The target was a transcription elongation factor, possibly a single domain of it.

Target sequence: MPLAKVDSYPDASRRSEGSKILSESDRLRLEQYAHRRGTSPIQRSLLEELEATAVFVESADMPPDVITMNTVIECVSVGATDIHQWTLVYPDEADYESGRLSVLSPTGIALLGARCGQTVDCRAPSGALIRYAIKRIVFQPEHARMAD

Starting minibinder sequence: MSEKLMEELLEEIEEFYKIIFEPPQPEEVLERMIKKAKELMKALEGFPKLKKEAEKREIKAMLYYSGGKEVDPEEALKKAEKLVDKVIEEVESQ

This is the structural model for those sequences.
Amino acid sequence: MPLAKVDSYPDASRRSEGSKILSESDRLRLEQYAHRRGTSPIQRSLLEELEATAVFVESADMPPDVITMNTVIECVSVGATDIHQWTLVYPDEADYESGRLSVLSPTGIALLGARCGQTVDCRAPSGALIRYAIKRIVFQPEHARMAD
Amino acid sequence: MSEKLMEELLEEIEEFYKIIFEPPQPEEVLERMIKKAKELMKALEGFPKLKKEAEKREIKAMLYYSGGKEVDPEEALKKAEKLVDKVIEEVESQ
């Protein structure tokens, strides 16, 4: 299915939405998942929209406050007090009970590439809007200490 | 409504929400499931405690994604509609 052409203001849209930032390596691996038989049309559409609007950088240039694959974050749903610690992972590694959330989940797609201090919105099937405030990056692989 | 019945209904509601997010769901199948999600919430209007708990299960399902191979989309739709229709029928009989 061909994508609808982007909206009327791609550059202004990108700025006003606080464009998502993805590494080139994560983009390539996500593209593989987008084409897997088990990926739904809505997940593919969301990933295609993310790819169309995101800024791509090399891992070495990744800002330390961006949610990347395998990043551990603290989030709070707006209006609640419970802090969630989540690790954003690929689907094969998902384990809800341990806080390892699939990037292909609606929440995972919304979080990927967002920055600490932002809020992200997720729309539920019932039509409800769920908002998460990104409080802290606990661990980001791109800024983990590498070999000395 | 008894706490036992509420828990049983919530298990079915949670299963319905998980089916929505499990692949593969063609667009027209997903649209029908979303319509059922709206019908469910409307039917729960008269039961605020159950509705609040159902909303929590919806949110939980949005965090969960199995990624495994799934059954045929028409089978998934049939299962989803059966779950929702059963819950609505039970709620309306209360």
């Amino acid at each position: 299915m061909p994508l609808a052409k982007v909206d009327s203001y791609p550059d202004a849209s990108r700025r006003s939405e606080g464009s998502k930032i993805l590494s080139e390596s994560d983009r390539l691996r996500l593209e593989q998942y987008a084409h897997r038989r088990g990926t739904s049309p809505i997940q593919r559409s969301l990933l295609e929209e993310l790819e169309a609007t995101a800024v791509f950088v090399e891992s070495a240039d990744m800002p330390p406050d961006v949610i990347t694959m395998n990043t551990v974050i603290e989030c709070v749903s707006v209006g609640a007090t419970d802090i969630h610690q989540w690790t954003l992972v690929y689907p094969d590694e998902a384990d809800y009970e341990s806080g390892r959330l699939s990037v292909l989940s609606p929440t995972g797609i919304a979080l990927l590439g967002a920055r600490c201090g932002q809020t992200v919105d997720c729309r539920a099937p019932s039509g409800a809007l769920i908002r998460y405030a990104i409080k802290r990056i606990v661990f980001q692989p791109e800024h983990a200490r590498m070999a000395d | 409504m008894s706490e036992k019945l509420m828990e049983e209904l919530l298990e079915e509601i949670e299963e319905f929400y998980k089916i929505i997010f499990e692949p593969p769901q063609p667009e027209e199948v997903l649209e029908r499931m979303i319509k059922k999600a709206k019908e469910l919430m409307k039917a729960l209007e008269g039961f605020p405690k159950l509705k609040k708990e159902a909303e929590k299960r919806e949110i939980k399902a949005m965090l969960y994604y199995s990624g495994g191979k799934e059954v045929d989309p028409e089978e998934a739709l049939k299962k989803a509609e059966k779950l929702v229709d059963k819950v609505i029928e039970e709620v309306e009989s209360q």

All structures and changes in binding described here were computed, and none was checked by experiment.

When I20T was applied to the starting binder, predicted binding went down. I20, in helix 1, had rested against target P125, whereas the smaller, more polar threonine made no lasting contact. A new hydrogen bond from the backbone of binder Y65 to target S102 apparently did not make up for the lost packing, and I20 stayed.

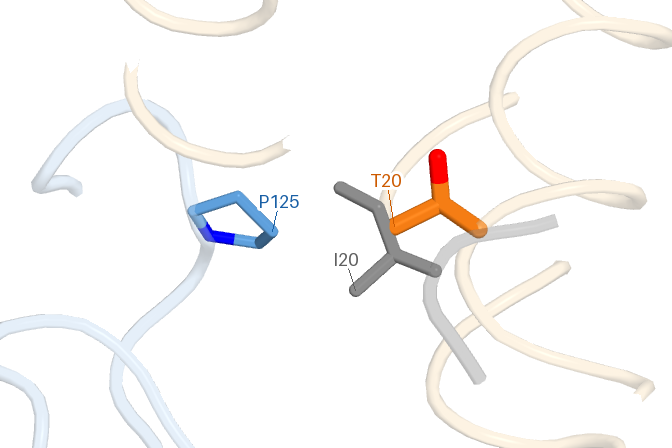
I20T near target P125, with the old side chain in gray, the new one in orange and the target in blue. The close-ups each come from a single predicted structure, whose polar contacts are dashed; some don't hold up in repeat predictions, and the text doesn't count them.

The F21Y variant's predicted binding fell short of the starting design's. F21, also in helix 1, had lain against target P106 and P125. Tyrosine gave no reliable bound structure, perhaps because its added hydroxyl was hard to accommodate beside those nonpolar proline rings. F21 was retained.

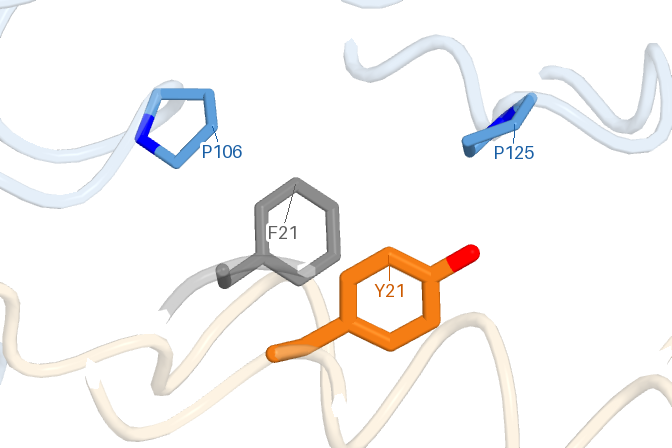
F21Y beside target P106 and P125.

In terms of predicted binding, E58V made the binder far inferior to the starting design. From helix 3, E58 had packed along target A124, P125 and S126 and hydrogen-bonded to both the backbone and side chain of S126. Valine's side chain cannot form such bonds, which may explain why the variant could not be placed with confidence. It was discarded.

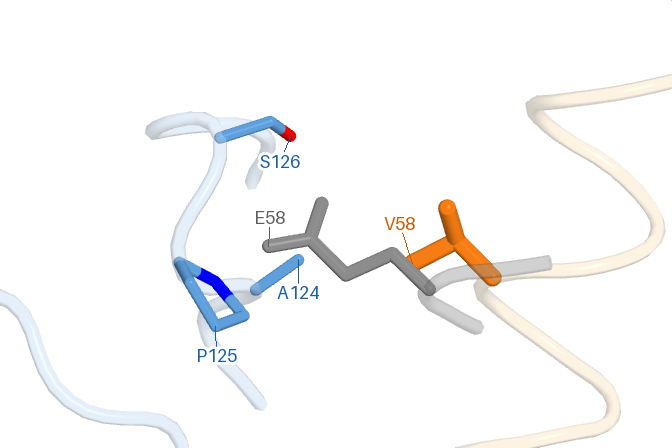
E58V beside target A124, P125 and S126.

With Q25F in place, the binder was predicted to underperform the starting design. Q25, in the loop after helix 1, had only grazed target S40 and P41, and phenylalanine found no stable partner. Binder P24 gained contact with target G38, so the contacts did not readily explain the decline. The mutation was dropped.

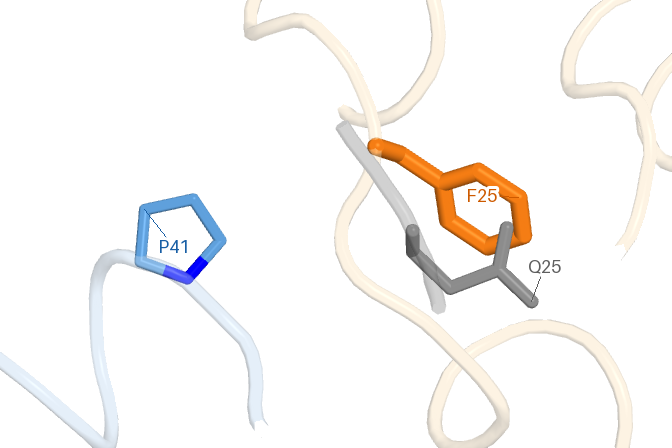
Q25F near target P41.

When I59E was introduced, predicted binding went up. Like isoleucine, the glutamate in helix 3 packed against target I130, but it also hydrogen-bonded to target Y132. Adding a polar tip while preserving that packing probably outweighed the loss of contact between binder M62 and target I130. This became the best design so far.

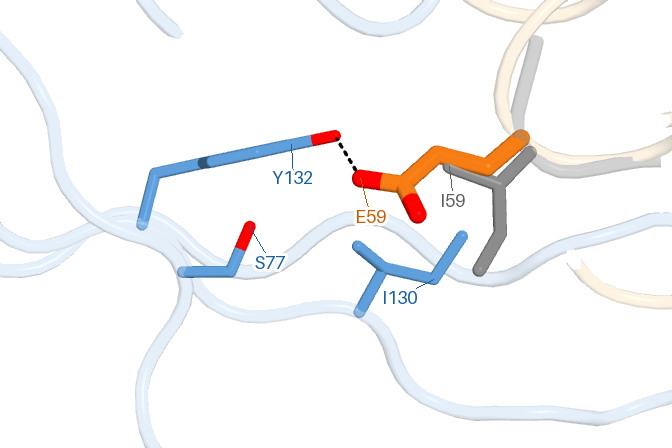
I59E among target S77, I130 and Y132.

The M62E+E70M variant's computed binding was far below that of the best design so far. M62, in helix 3, had nestled against target C122, R123, A124 and P125, with its backbone hydrogen-bonded to target T107, while binder loop residue E70 only brushed target R37. No dependable complex emerged, and both mutations were dropped. Burying a charge at position 62 was the likelier cause, though neither was tested alone.

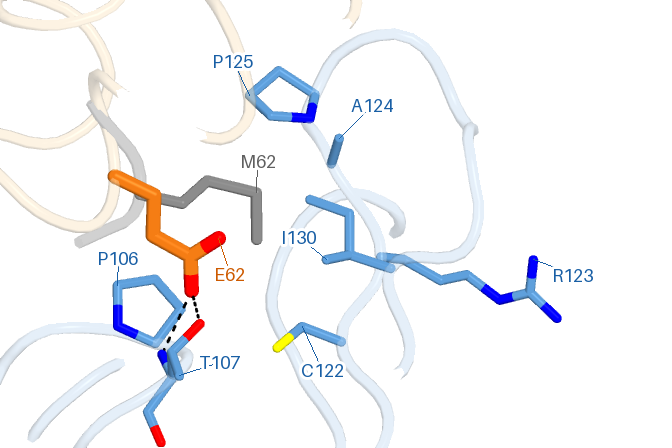
M62E surrounded by target P106, T107, C122, A124 and P125.

For binding the target, M41A+M62R was expected to leave the binder far inferior to the best design so far. Alanine shortened a helix 2 side chain that had touched target S126, and arginine put a positive charge where M62 had packed closely. Either could have contributed, and the bound arrangement was too uncertain to tell. Both methionines stayed.

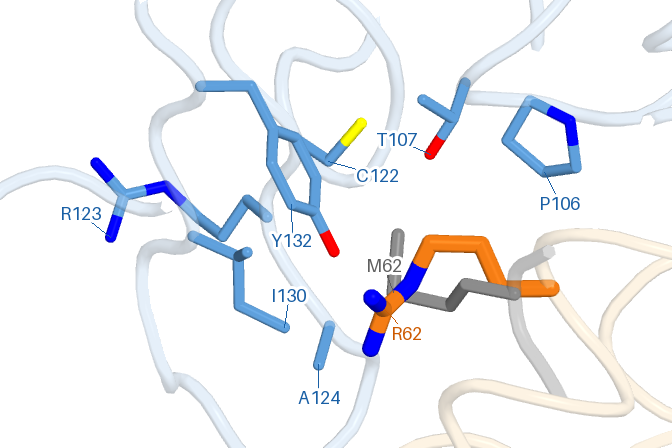
M62R among target P106, T107, C122, I130 and Y132.

With P24H in place, the binder matched the best design so far in predicted binding. Proline and histidine both leaned on target G38 from the binder's loop, so the larger, polar ring seemed to add nothing. P24 was kept.

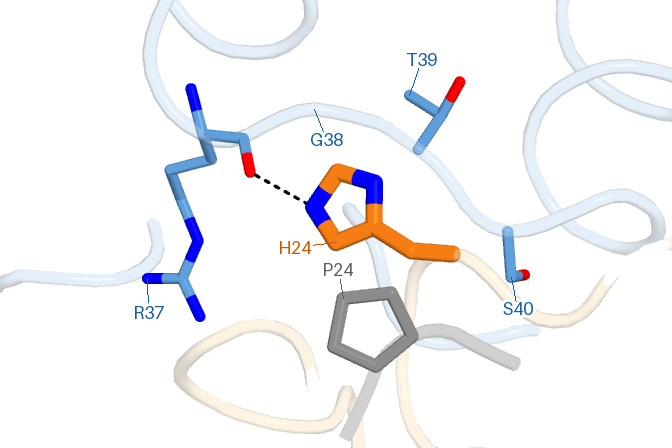
P24H alongside target R37, G38, T39 and S40.

When G68D was applied, modelled binding stayed flat. G68, in the loop after helix 3, had made only glancing contact with target R37. The aspartate sat near the likewise negative target D92, but any repulsion appeared too weak to matter. It was not carried forward.

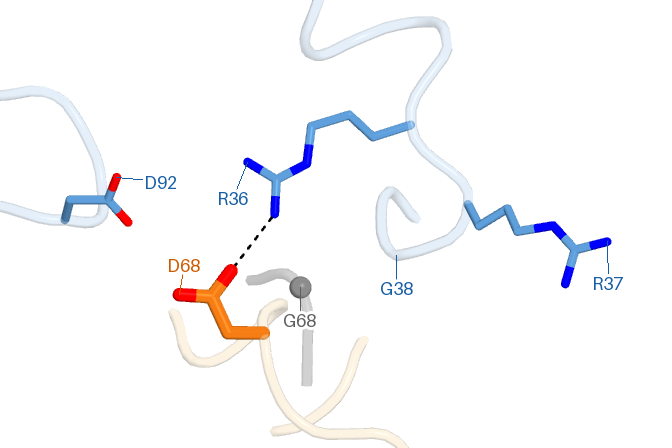
G68D near target R36, R37, G38 and D92.

The E31Q variant's predicted binding paralleled that of the best design so far. Neither side chain at this helix 2 position engaged the target consistently, which probably explained why removing the charge had little effect. E31 remained.

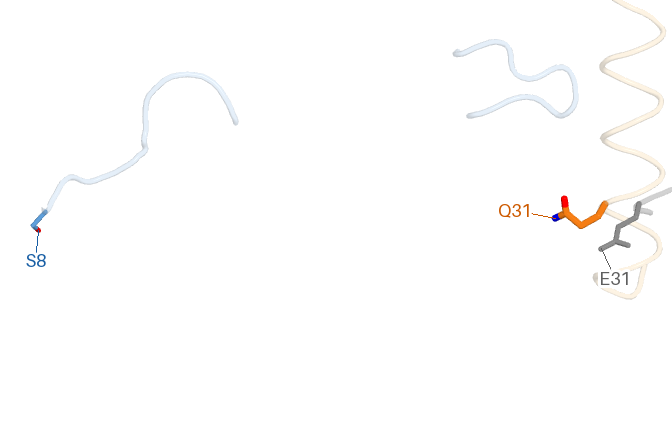
E31Q near target S8.

In terms of predicted binding, I34F made the binder superior to the best design so far. I34, in helix 2, had touched target P125; phenylalanine held that contact and also reached target V6, as binder L30 now did. The larger ring plausibly bridged nonpolar surfaces that isoleucine could not span. I34F was carried forward with I59E.

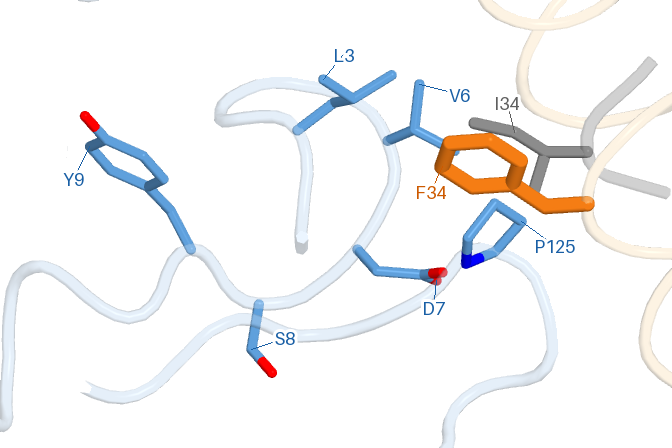
I34F among target L3, V6, Y9 and P125.

With Y64V+E70Y in place, the binder was predicted to outperform the best design so far, and both mutations were adopted. At the end of helix 3, valine preserved the packing against target Y96. E70 had by then formed a salt bridge with target R37, whereas Y70 had no regular partner. Binder M62 gained contact with target R123 and the backbone of binder S66 hydrogen-bonded to target Q43, although binder L30 left target V6. The pair may have let helix 3 and the following loop settle more favorably.

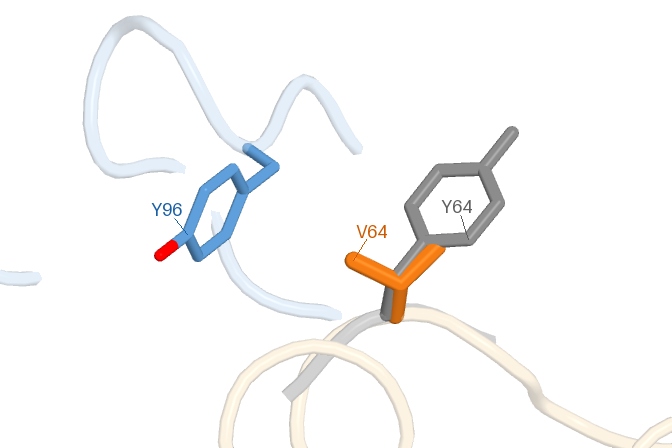
Y64V beside target Y96.

When F21G+V64Y was applied, predicted binding dropped far below that of the best design so far. Glycine lost the contacts of F21 with target P106 and P125, while the restored Y64 still met target Y96. Backbone hydrogen bonds from binder L63 to target S105 and from binder S66 to target Q43 disappeared. New contacts from binder P24 and Y65 to target G38, and from Y65 to target P91, evidently did not compensate. Both mutations may have hurt, and neither was kept.

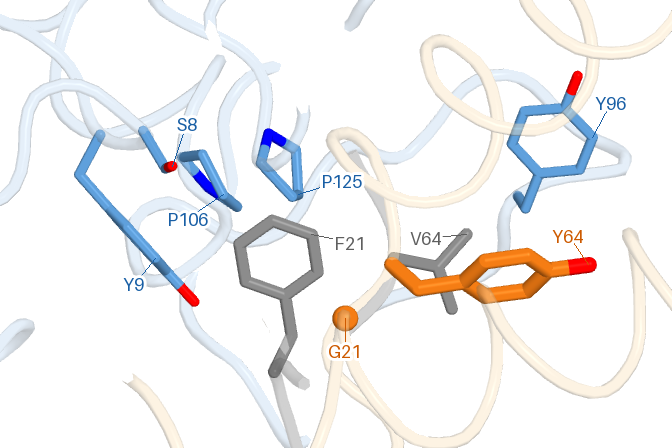
F21G+V64Y with target S8, Y9, Y96, P106 and P125.

The E27V+M62D variant's computed binding trailed the best design so far by a wide margin. In helix 2, E27 had skimmed target M1 and L3, and now V27 and E31 touched target V6. D62 retained contact with target P106 and hydrogen-bonded through its side chain to target T107, but lost methionine's packing along target C122 to P125. The backbone bonds of binder L63 and S66 vanished again. Although never isolated, every charged replacement of M62 accompanied a large decline, suggesting a need for nonpolar bulk there. The pair was rejected.

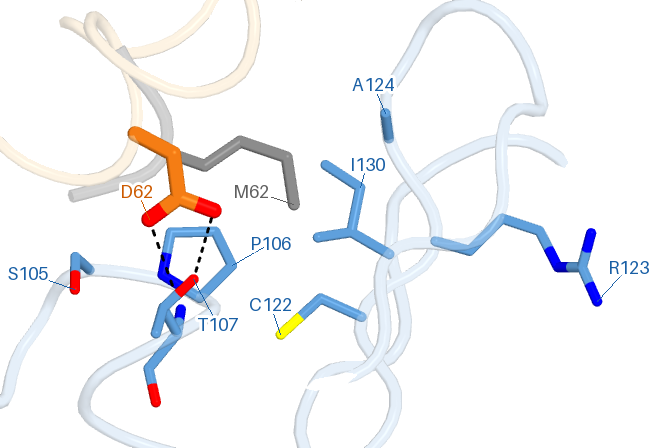
M62D among target S105, P106, T107, C122 and A124.

For binding the target, Y70E was predicted to leave the binder on par with the best design so far, so Y70 stayed. Neither residue held a lasting contact, and the earlier salt bridge did not return. Because this reversion left V64 in place, it pointed to Y64V as the source of the gain from Y64V+E70Y.

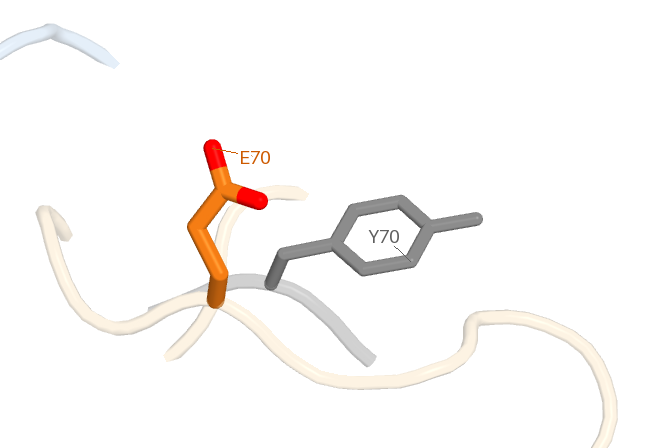
Y70E, with no target residue close enough to be drawn.

With E89K in place, the binder equalled the best design so far in modelled binding. This helix 4 position had no persistent contact with the target before or after the charge reversal, consistent with the flat result. E89 was retained.

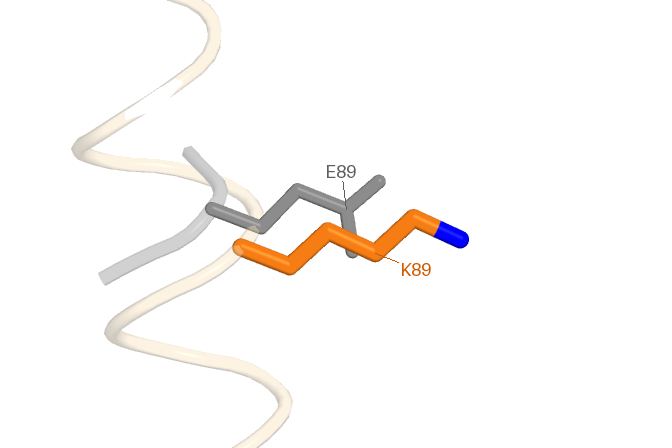
E89K, with no target residue near enough to appear.

When E27W+L30V was introduced into helix 2, predicted binding held level. Tryptophan traded the faint contacts of E27 for packing against target P41, I42 and S45. V30 touched target I42 as leucine had, and binder F34 now reached it too. The contacts did not explain why this extra packing brought no gain, and the pair was left out.

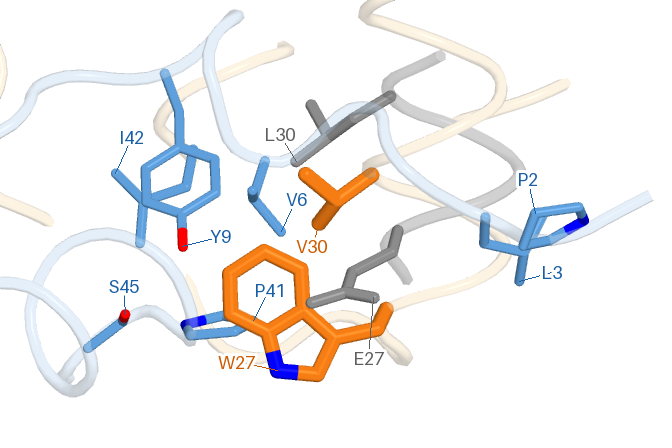
E27W+L30V near target L3, V6, P41, I42 and S45.

The E58F variant's predicted binding was far weaker than that of the best design so far. Phenylalanine could not reproduce the hydrogen bonds of E58 to target S126, and no trustworthy complex was obtained. Since both a small and a large nonpolar replacement fared badly, the position probably depended on those bonds more than on size. E58 stayed.

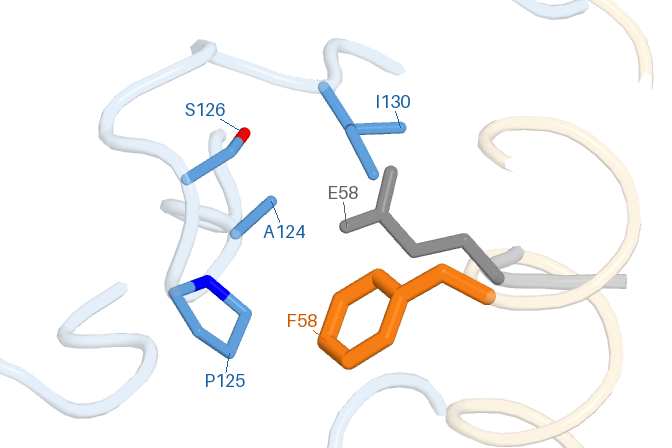
E58F beside target A124, P125, S126 and I130.

The best design overall carried I34F+I59E+Y64V+E70Y. It had a confidently modelled interface and was predicted to bind far better than the starting design.

Final sequence: MSEKLMEELLEEIEEFYKIIFEPPQPEEVLERMFKKAKELMKALEGFPKLKKEAEKREEKAMLVYSGGKYVDPEEALKKAEKLVDKVIEEVESQ

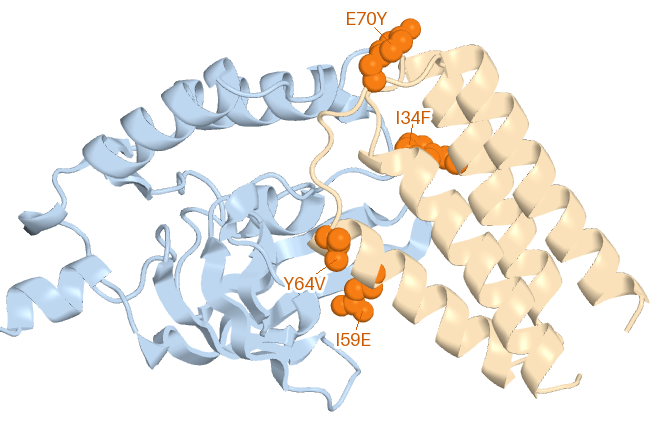
The final complex, with the target in pale blue, the binder in pale orange and the side chains that differ from the start as orange spheres.

The predictions favored a binder that surrounded the target's P125 loop with nonpolar side chains: isoleucine at 20, phenylalanine at 21 reaching target P106, phenylalanine at 34 extending to target V6, and methionine at 62 lying against target P106 and C122 to P125. They favored glutamate where it had a hydrogen-bond partner, at 58 for target S126 and at 59 for target Y132. Further along helix 3, compact valine was preferred to tyrosine at 64, against target Y96. Binder L63 packed against target W86, Y96, L101 and T107, and binder S66 bonded to target Q43 and S102, though neither position was varied.

The predictions argued against added polarity or lost bulk at binder positions 20 and 21, phenylalanine at 25, nonpolar residues at 58 and, probably, either charge at 62. The mutations tried at 24, 31, 68 and 89, the reversion at 70 and the extra packing from E27W+L30V made little difference to predicted binding.